# An antibody Fv against a bacterial cupin type-2 domain-containing protein

Target sequence: MVERTGVSDKGEVFKRLQEEGYTNLYVWSDFPGTYYDWHTHPFNEVRWVLEGEITIGTEREVVTLRAGDRLDVPAGTRHWAKVGKDGVIYVCGSKV

Starting Fv, numbered sequentially along each chain: VH: EVTLKESGPALVKPTQTLTLTCTFSGFSLSEFGTGVGWIRQPPGKALEWLANIDSRDMKFYNPSLKNRLTISKDTSKNQVVLTMTNMDPVDTATYYCARTFFFVIDVWGQGTMVTVSS VL: DIQMTQSPSSLSASVGDRVTITCLASEDVKYFLAWYQQKPGKAPKLLIYADDTLKSGVPSRFSGSGSGTDYTLTISSLQPEDFATYYCQQSYRYPTTFGGGTKVEIK

The two are predicted to dock like this:
């Protein structure tokens, strides 16, 4: 589920996700062109882009996230990811 | 309840290979960004990152150690193994394993002192 | 590699003092700066990550500030249990690197 929040401030993103009960909130950076082949995660995950761009594909759709965009990936959802030409910086978290 | 414990020899002779095992509990290497890392600290000196392995078997090594390092995992045993070749007295240090989220070191083991002497 | 320079290398302070420790990165590491505390004979512990986010359970007298290349750890009112060595770490670029440490001693 993609949400175009317009919020890309790290402090505000952390605050909102903490209020939603996300734990293990961390920032990650990937180099331009980095590719993650099809995989799954056993927890519900959120990715909220602070800078740059990442494209994520599921079995049903392909979406591109930019600063302020949020994607929630349900547990067990197969997906791949491709980092944009300028890299990406995003907040990652999981929810029990 | 996350715990990590280092095991291996306390004494190694120069040129020998050091093998350290990290046994952990309270988490699994299943989440994106979750990993186990190794950090060392020579007596009275600063921390030095050595290597990381994550849930997808991605491996990261400190390039200053000239390919002396190998890291692997056995998820069925909740273990991560570090091998460091051609040990030298300057490698004398406390060696820590730790849980990481993307390279931030969340929980540290107690550490194990390794002395390299002729 | 990104070089992390901490200052001072040591300082002496009294209980109740406000203490500041500086970490200077050779490149912009915004979002990726962490602080660790290490007491003698013990493993380090994480205090602050993502520049200014306090780890759960860490007392609120600890705070992180800064952006880009210049970062500061502040202890607003030093307590007896705060005498330790403090390290900064950047996790932006491979390989992750630590500062040289700052030893905080009782005066």
């Amino acid at each position: 589920m993609v949400e175009r929040t317009g919020v890309s401030d790290k402090g505000e993103v952390f605050k909102r996700l903490q209020e939603e009960g996300y734990t293990n909130l961390y920032v990650w950076s990937d180099f331009p062109g980095t590719y993650y082949d099809w995989h799954t995660h056993p927890f519900n995950e959120v990715r909220w882009v602070l800078e740059g761009e990442i494209t994520i594909g599921t079995e049903r759709e392909v979406v591109t996230l930019r600063a302020g965009d949020r994607l929630d990936v349900p547990a067990g959802t197969r997906h791949w990811a491709k980092v944009g030409k300028d890299g990406v910086i995003y907040v990652c978290g999981s929810k029990v | 309840e996350v715990t990590l414990k280092e095991s291996g020899p306390a004494l190694v002779k120069p040129t020998q290979t050091l093998t350290l095992t990290c046994t952990f509990s309270g988490f699994s290497l299943s989440e994106f960004g979750t990993g186990v890392g190794w950090i060392r600290q020579p007596p009275g000196k600063a921390l030095e990152w050595l290597a990381n392995i994550d849930s997808r078997d991605m491996k990261f090594y400190n390039p200053s150690l000239k390919n002396r390092l190998t890291i692997s995992k056995d998820t069925s045993k909740n273990q991560v193994v570090l091998t460091m070749t051609n040990m030298d007295p300057v490698d004398t240090a406390t060696y820590y394993c730790a849980r990481t989220f993307f390279f931030v070191i969340d929980v540290w083991g107690q550490g194990t002192m390794v002395t390299v002497s002729s | 590699d990104i070089q992390m320079t901490q200052s001072p290398s040591s300082l002496s302070a009294s209980v109740g003092d406000r203490v500041t420790i500086t970490c200077l990165a050779s490149e912009d590491v915004k979002y990726f700066l962490a602080w660790y505390q290490q007491k003698p004979g013990k493993a380090p512990k994480l205090l602050i990550y993502a520049d200014d986010t306090l780890k759960s359970g860490v007392p609120s007298r600890f705070s992180g500030s800064g952006s880009g290349t210049d970062y500061t750890l502040t202890i607003s009112s030093l307590q007896p249990e705060d005498f330790a060595t403090y390290y900064c770490q950047q996790s932006y670029r491979y390989p992750t690197t630590f500062g040289g440490g700052t030893k905080v001693e009782i005066k």

Every structure and every effect on binding described here came from computation rather than experiment.

## Light framework and heavy CDR-H1

The first mutant carried light Y49F. This framework tyrosine lay against target F14 and Y26 and hydrogen-bonded to the backbone of target L25. By the model's reckoning, the mutant was about as good a binder as the starting design, which remained the current lead. Phenylalanine kept both aromatic contacts without the hydrogen bond, suggesting that the hydroxyl contributed little.

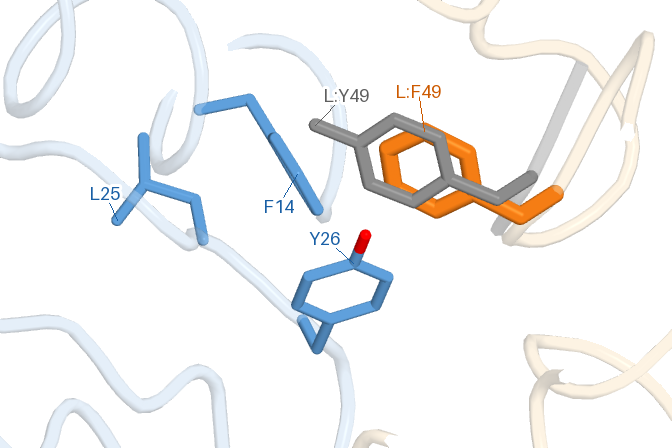
Light Y49F, with the old side chain in gray, the new one in orange, and target F14, L25 and Y26 in blue. In every panel, a dashed line is a polar contact in that particular model; some don't hold up in repeat predictions, and the text doesn't count them.

Heavy S30Y replaced a CDR-H1 serine that only grazed target H41, P42 and F43. With this change, affinity was expected to stay roughly put. The tyrosine found no lasting partner, so its extra bulk apparently went unused, and it was not kept.

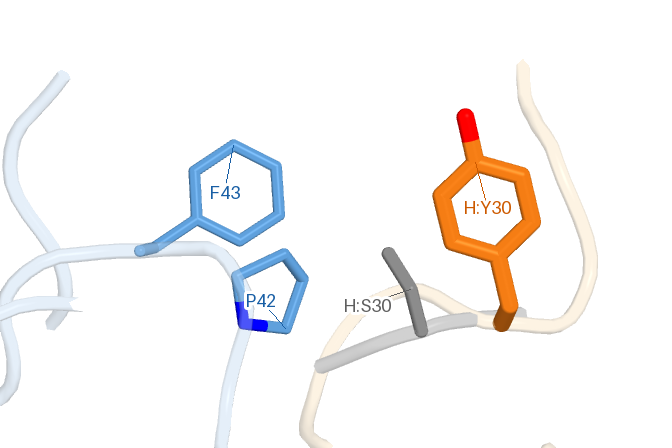
Heavy S30Y beside target P42 and F43.

## CDR-H3 and the target strand around W28

Heavy F102Y, F103V and V104M were combined with light Y31V. Heavy F102 had touched target Y26, W28 and C92, while heavy F103 met W28 and heavy V104 met Y26. Light Y31 had nestled among target K10, V27, L50, E51 and I89, hydrogen-bonding to E51. Predicted affinity fell far below that of the current lead. No reliable bound arrangement emerged, and the loss could not be assigned to any one change.

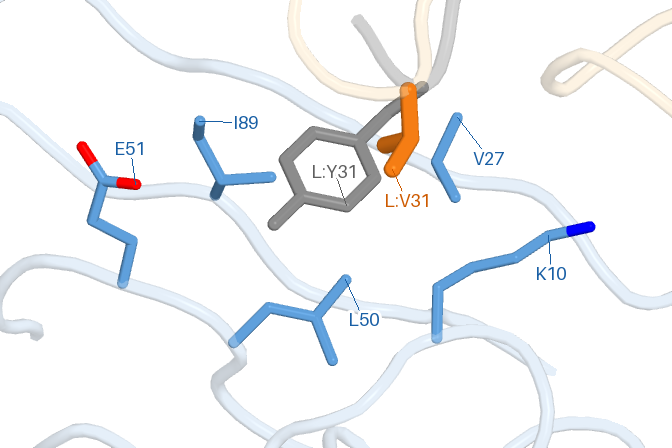
Light Y31V among target K10, V27, L50, E51 and I89.

Heavy F103L, made alone, exchanged the ring resting on target W28 for a smaller aliphatic side chain. It improved predicted binding, and the mutant became the current lead. Leucine still touched W28. Elsewhere, heavy R56 gained a salt bridge to target D30 and light K30 reached target I89, while contacts with target F14, H41 and F43 were lost. Leucine may have let the Fv settle more comfortably against the strand.

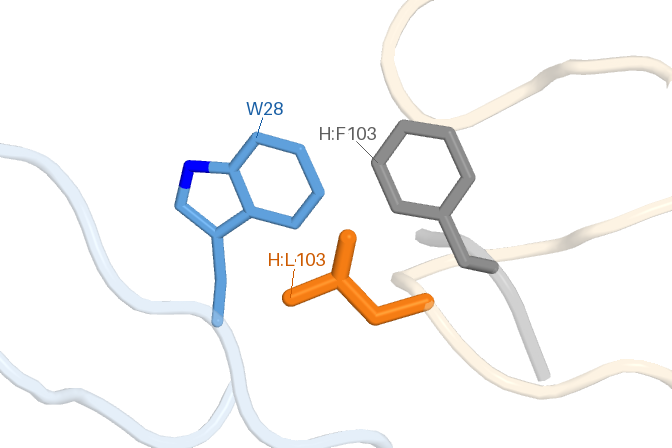
Heavy F103L next to target W28.

## Aromatic and neighbouring contacts of both chains

The next mutant joined heavy F32Y to light Y49W, D52Y and Y92G. Heavy F32 had lain against target W28 and Y36. In the light chain, Y49 had contacted target L25 and Y26, D52 had formed a salt bridge with target K10, and Y92 had brushed target S29 and I89. What followed was a large predicted impairment, with no dependable placement on the target. The lost charge pair or the added bulk could have contributed, but neither was tested alone.

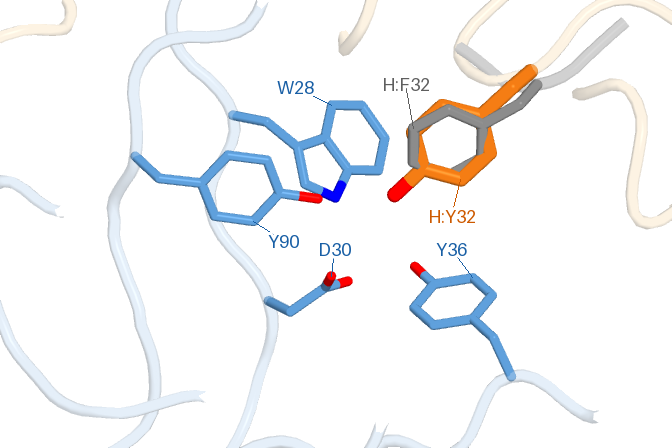
Heavy F32Y, overlaid on the earlier design's pose, with target W28, D30, Y36 and Y90.

Heavy F32I changed only the CDR-H1 ring that touched target W28 and Y36. The model judged this mutant a weaker binder than the current lead. Isoleucine met target H41 instead, and light Y31 lost its packing against target E51. A short, branched side chain probably could not reach across the target's aromatics as the flat ring had.

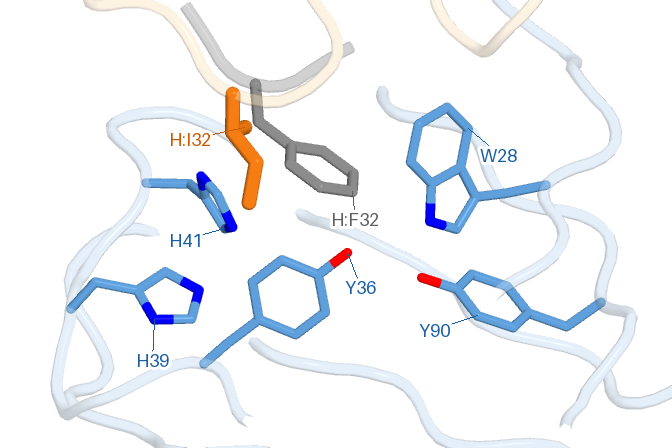
Heavy F32I with target W28, Y36, H39, H41 and Y90.

Heavy F32M and F102I came with light K30V and F32L. The heavy phenylalanines had together covered target Y26, W28 and Y36. Light K30 had paired with target E51 and touched I89, and light F32 had spanned target V27, W28, S29 and I89. Under these changes, affinity was expected to drop steeply. The complex could not be modelled with confidence, plausibly because so much aromatic surface around W28 vanished at once.

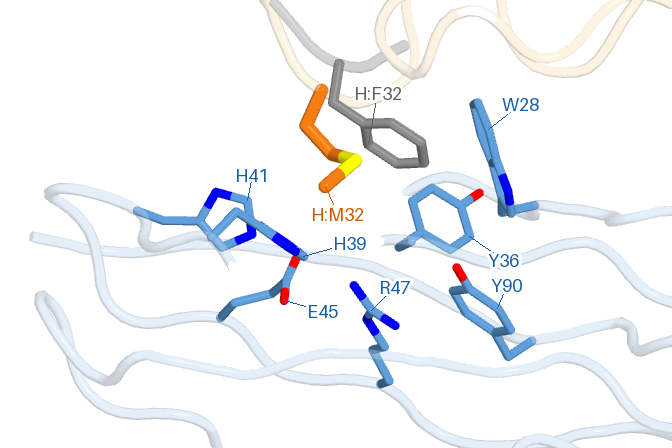
Heavy F32M amid target residues including W28, Y36, H41 and Y90.

Heavy V104M lengthened a CDR-H3 residue that leaned on target Y26. Relative to the current lead, computed affinity was about maintained, and the change was not carried forward. Methionine made no steady contact, and the salt bridge from heavy R56 to target D30 disappeared among other shifts. Neither that bridge nor the valine contact appeared essential.

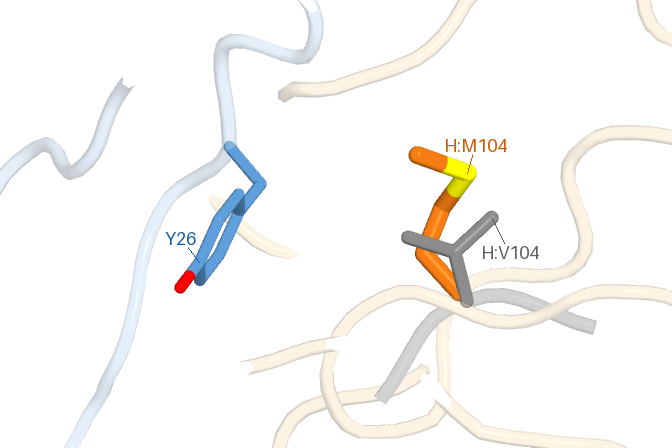
Heavy V104M near target Y26.

Heavy F102M was tried with light F32M, D52N and Y92V. The phenylalanines had lined the target strand from Y26 to S29, light D52 had paired with target K10, and light Y92 had skimmed target S29 and I89. The combination greatly weakened predicted binding and left no trustworthy pose. Flexible methionines may have been poor substitutes for rigid rings, although the neutralized aspartate was another candidate.

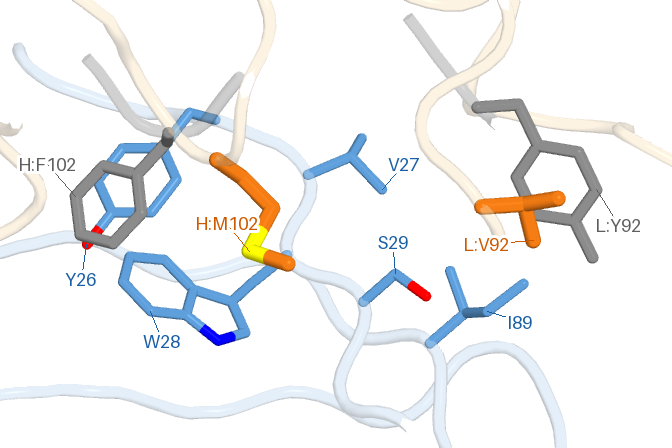
Heavy F102M and light Y92V with target Y26, V27, W28, S29 and I89.

## CDR-L1 and the patch around target V27 and I89

The binder was next changed by light F32H alone, at the ring covering target V27, W28, S29 and I89. The predicted consequence was severe impairment, with no convincing bound structure. Histidine is smaller and more polar than phenylalanine, and probably suited this largely hydrophobic patch poorly.

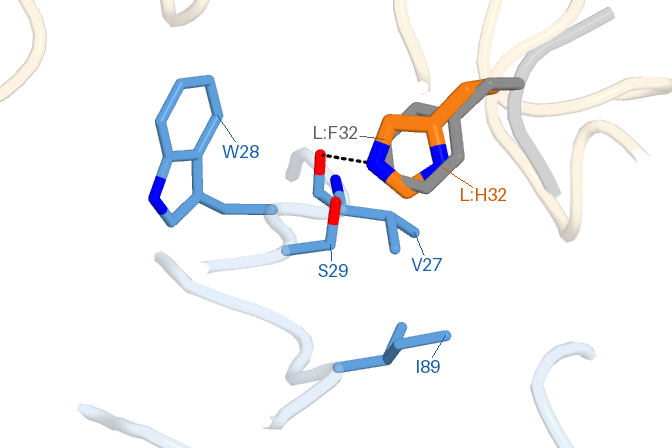
Light F32H with target V27, W28, S29 and I89.

Light Y31K replaced the adjacent tyrosine, which touched target K10, V27, L50 and I89 and hydrogen-bonded to E51. In the model, this mutant was a far weaker binder than the current lead and could not be placed reliably. Lysine might in principle have paired with E51, but it likely covered the hydrophobic residues poorly and brought a positive charge near target K10.

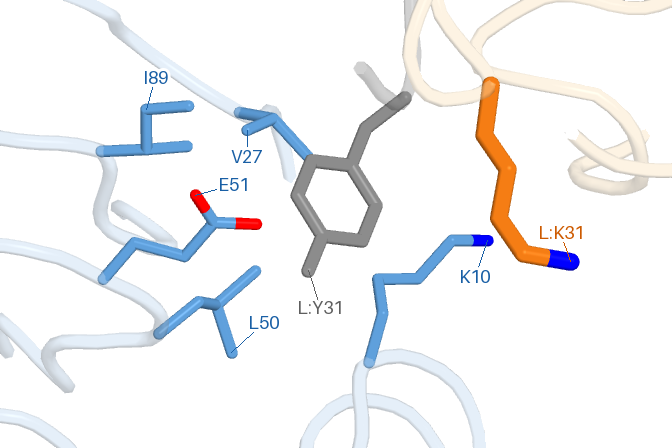
Light Y31K, overlaid on the earlier design's pose, with target K10, V27, L50, E51 and I89.

## The heavy loops and their light-chain neighbours

Heavy F32W, F101M and L103I were made with light D52E. Heavy F32 had touched target W28 and Y36, heavy F101 target Y26, and heavy L103 target W28, while light D52 had paired with target K10. Modelled affinity decreased against the current lead. The latter three positions kept their partners, but tryptophan shifted to target H41, E45 and C92, and the salt bridges of heavy R56 and light K30 were lost. That shift was a plausible cause, though it was not isolated.

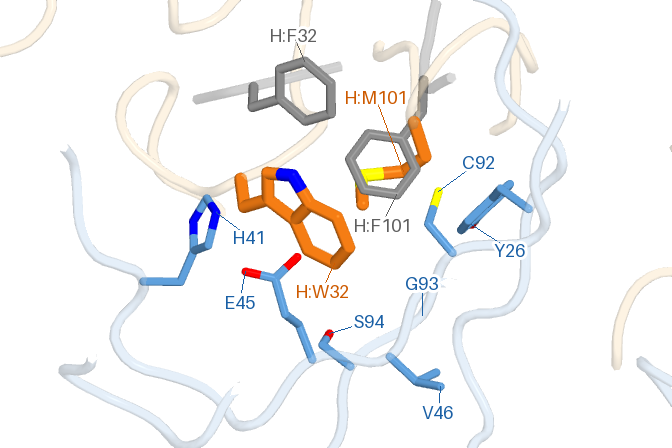
Heavy F32W and F101M with target residues including Y26, H41, E45 and C92.

Another mutant combined heavy E31P, S55W, F60Y and F102H. Of the old residues, only F102 had steady partners, target Y26 and W28. The set improved predicted binding and became the current lead. Heavy W55 brought CDR-H2 onto target W28 and Y36, and heavy H102 touched W28 and hydrogen-bonded to the side chain and backbone of target S29. Heavy P31 and Y60 made no lasting contact, heavy L103 left W28, and heavy R56 lost its salt bridge. The new packing and hydrogen bonds may both have helped, but no single change could be credited.

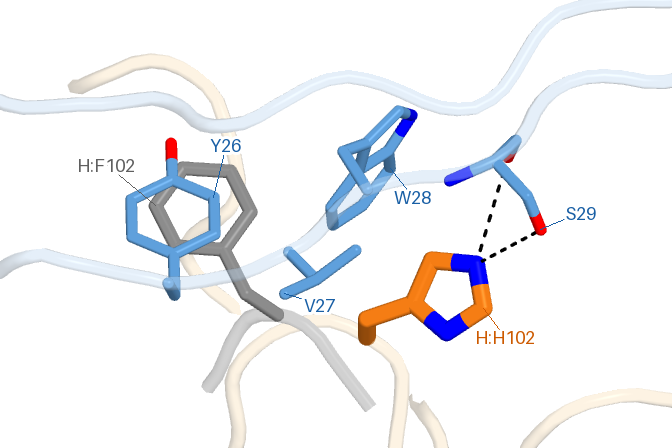
Heavy F102H along target Y26, V27, W28 and S29.

Heavy R56M was accompanied by light K30R, Y31H and A50Q. Heavy R56 had hydrogen-bonded to target Y36. Light K30 and Y31 had both engaged target E51, with Y31 also covering the nearby hydrophobic patch, and light A50 had held target K10 through its backbone. A large impairment followed in the prediction, and no secure pose was found. This fitted the earlier losses on replacing light Y31, although the other changes could have contributed.

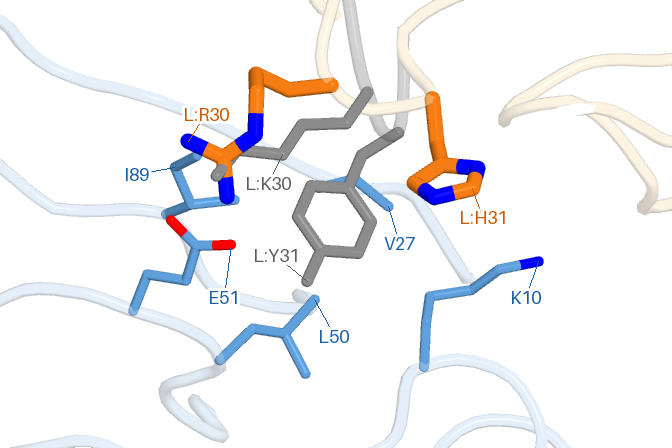
Light Y31H and K30R, overlaid on the earlier design's pose, with target K10, V27, L50, E51 and I89.

Heavy F32Y was paired with heavy H102P. The phenylalanine had contacted target Y26, W28, Y36 and H41, and the histidine target W28 and S29. By the model's estimate, the mutant bound more weakly than the current lead. Tyrosine sat against target H41, E45 and C92 and hydrogen-bonded to Y90, while proline touched target Y26 and W28 without bonding to S29. Heavy W55 and R56 also lost interactions with target Y36. As with isoleucine and tryptophan at heavy 32, leaving W28 and Y36 may have been costly, but the proline's share was unknown.

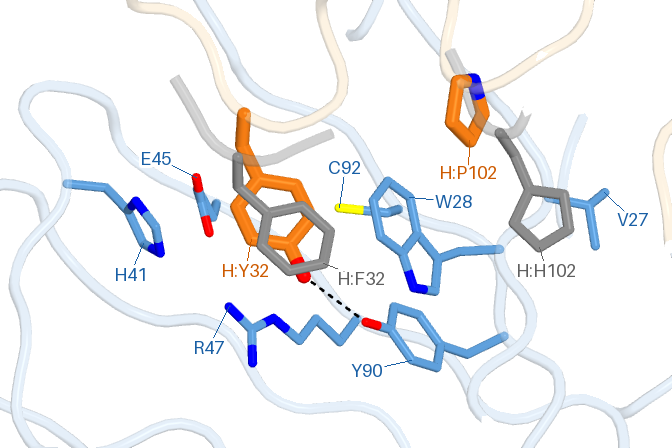
Heavy F32Y and H102P with target residues including W28, H41, E45, Y90 and C92.

## CDR-H3, CDR-L3 and CDR-L2

Heavy H102F and L103F restored the starting CDR-H3. The histidine had engaged target W28 and S29, whereas the leucine had no steady partner. With both reverted, affinity was expected to decrease. Heavy F102 and F103 regained their original contacts, but heavy F32 lost target W28 and Y36, and heavy W55 lost W28. The paired rings possibly crowded the other heavy loops away from W28.

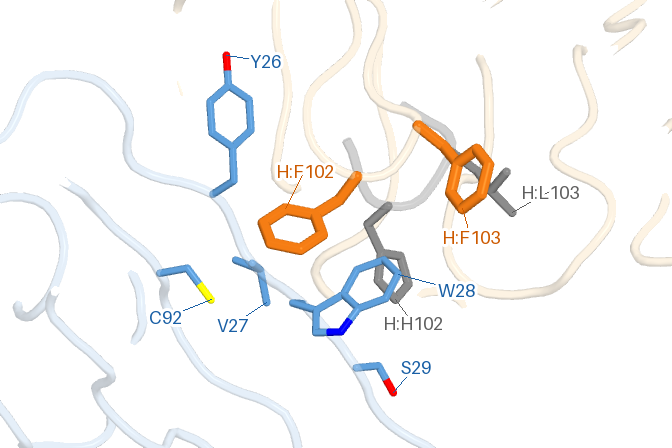
Heavy H102F and L103F with target Y26, V27, W28, S29 and C92.

Heavy L103M and light T96Y altered two residues without stable target contacts. Predicted affinity rose above that of the current lead, and this mutant took its place. Methionine reached target W28 and S29, while light Y96 made no steady contact. Heavy H102 traded its S29 hydrogen bonds for packing against target Y26 and C92, light R93 met target F31, and heavy W55 left Y36. Methionine's flexible reach offered one explanation, though an indirect effect of the tyrosine remained possible.

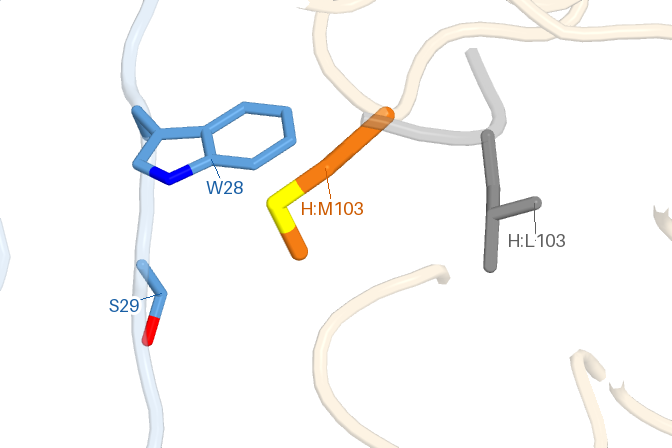
Heavy L103M beside target W28 and S29.

Heavy T100V came with light T53L. The heavy threonine had no steady partner, while the light one hydrogen-bonded to target K10 and touched F14, both helical residues. The pair had essentially no effect on predicted binding and was not kept. Valine stayed clear of the target, some heavy-chain contacts shifted, and leucine retained F14, suggesting that the threonine's hydrogen bond was dispensable.

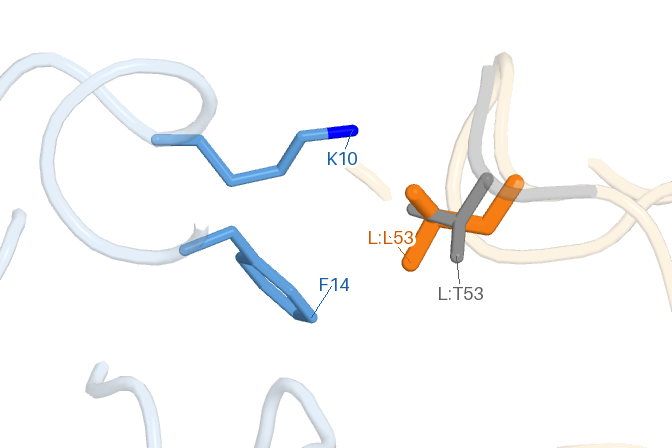
Light T53L with target K10 and F14.

## The whole interface

The best design was the mutant that added heavy L103M and light T96Y. It differed from the start by heavy E31P, S55W, F60Y, F102H and F103M and light T96Y, and was predicted to bind far better, with a confidently modelled interface.

Final Fv: VH: EVTLKESGPALVKPTQTLTLTCTFSGFSLSPFGTGVGWIRQPPGKALEWLANIDWRDMKYYNPSLKNRLTISKDTSKNQVVLTMTNMDPVDTATYYCARTFHMVIDVWGQGTMVTVSS VL: DIQMTQSPSSLSASVGDRVTITCLASEDVKYFLAWYQQKPGKAPKLLIYADDTLKSGVPSRFSGSGSGTDYTLTISSLQPEDFATYYCQQSYRYPYTFGGGTKVEIK

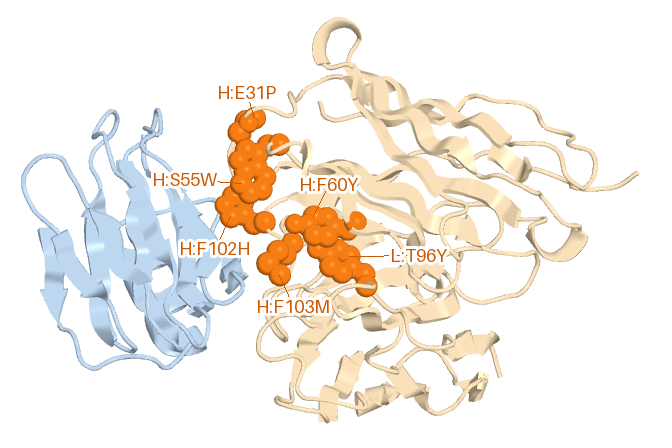
The final complex, with the target in pale blue, the binder in pale orange, and side chains that differ from the start as orange spheres.

The predictions favored a binder that covered the target strand from Y26 to S29 with both chains. In the light chain, they favored tyrosine at 31, packing around target V27, L50 and I89 while bonding to E51, and phenylalanine at 32, against target V27 to S29. Light K30 and D52 supplied complementary charges for target E51 and K10, though neither was tested alone.

In the heavy chain, they favored phenylalanine at 32, against target W28 and Y36, and leucine or methionine over phenylalanine at 103. Tryptophan at 55 and histidine at 102 completed the packing around W28, but were supported only as part of a group. Heavy 30, 100 and 104 and light 49 and 53 each tolerated a substitution without gain. The changes to avoid were a polar or charged replacement for the CDR-L1 rings, a substitution that drew heavy 32 away from W28 and Y36, and the alteration of several established contacts at once.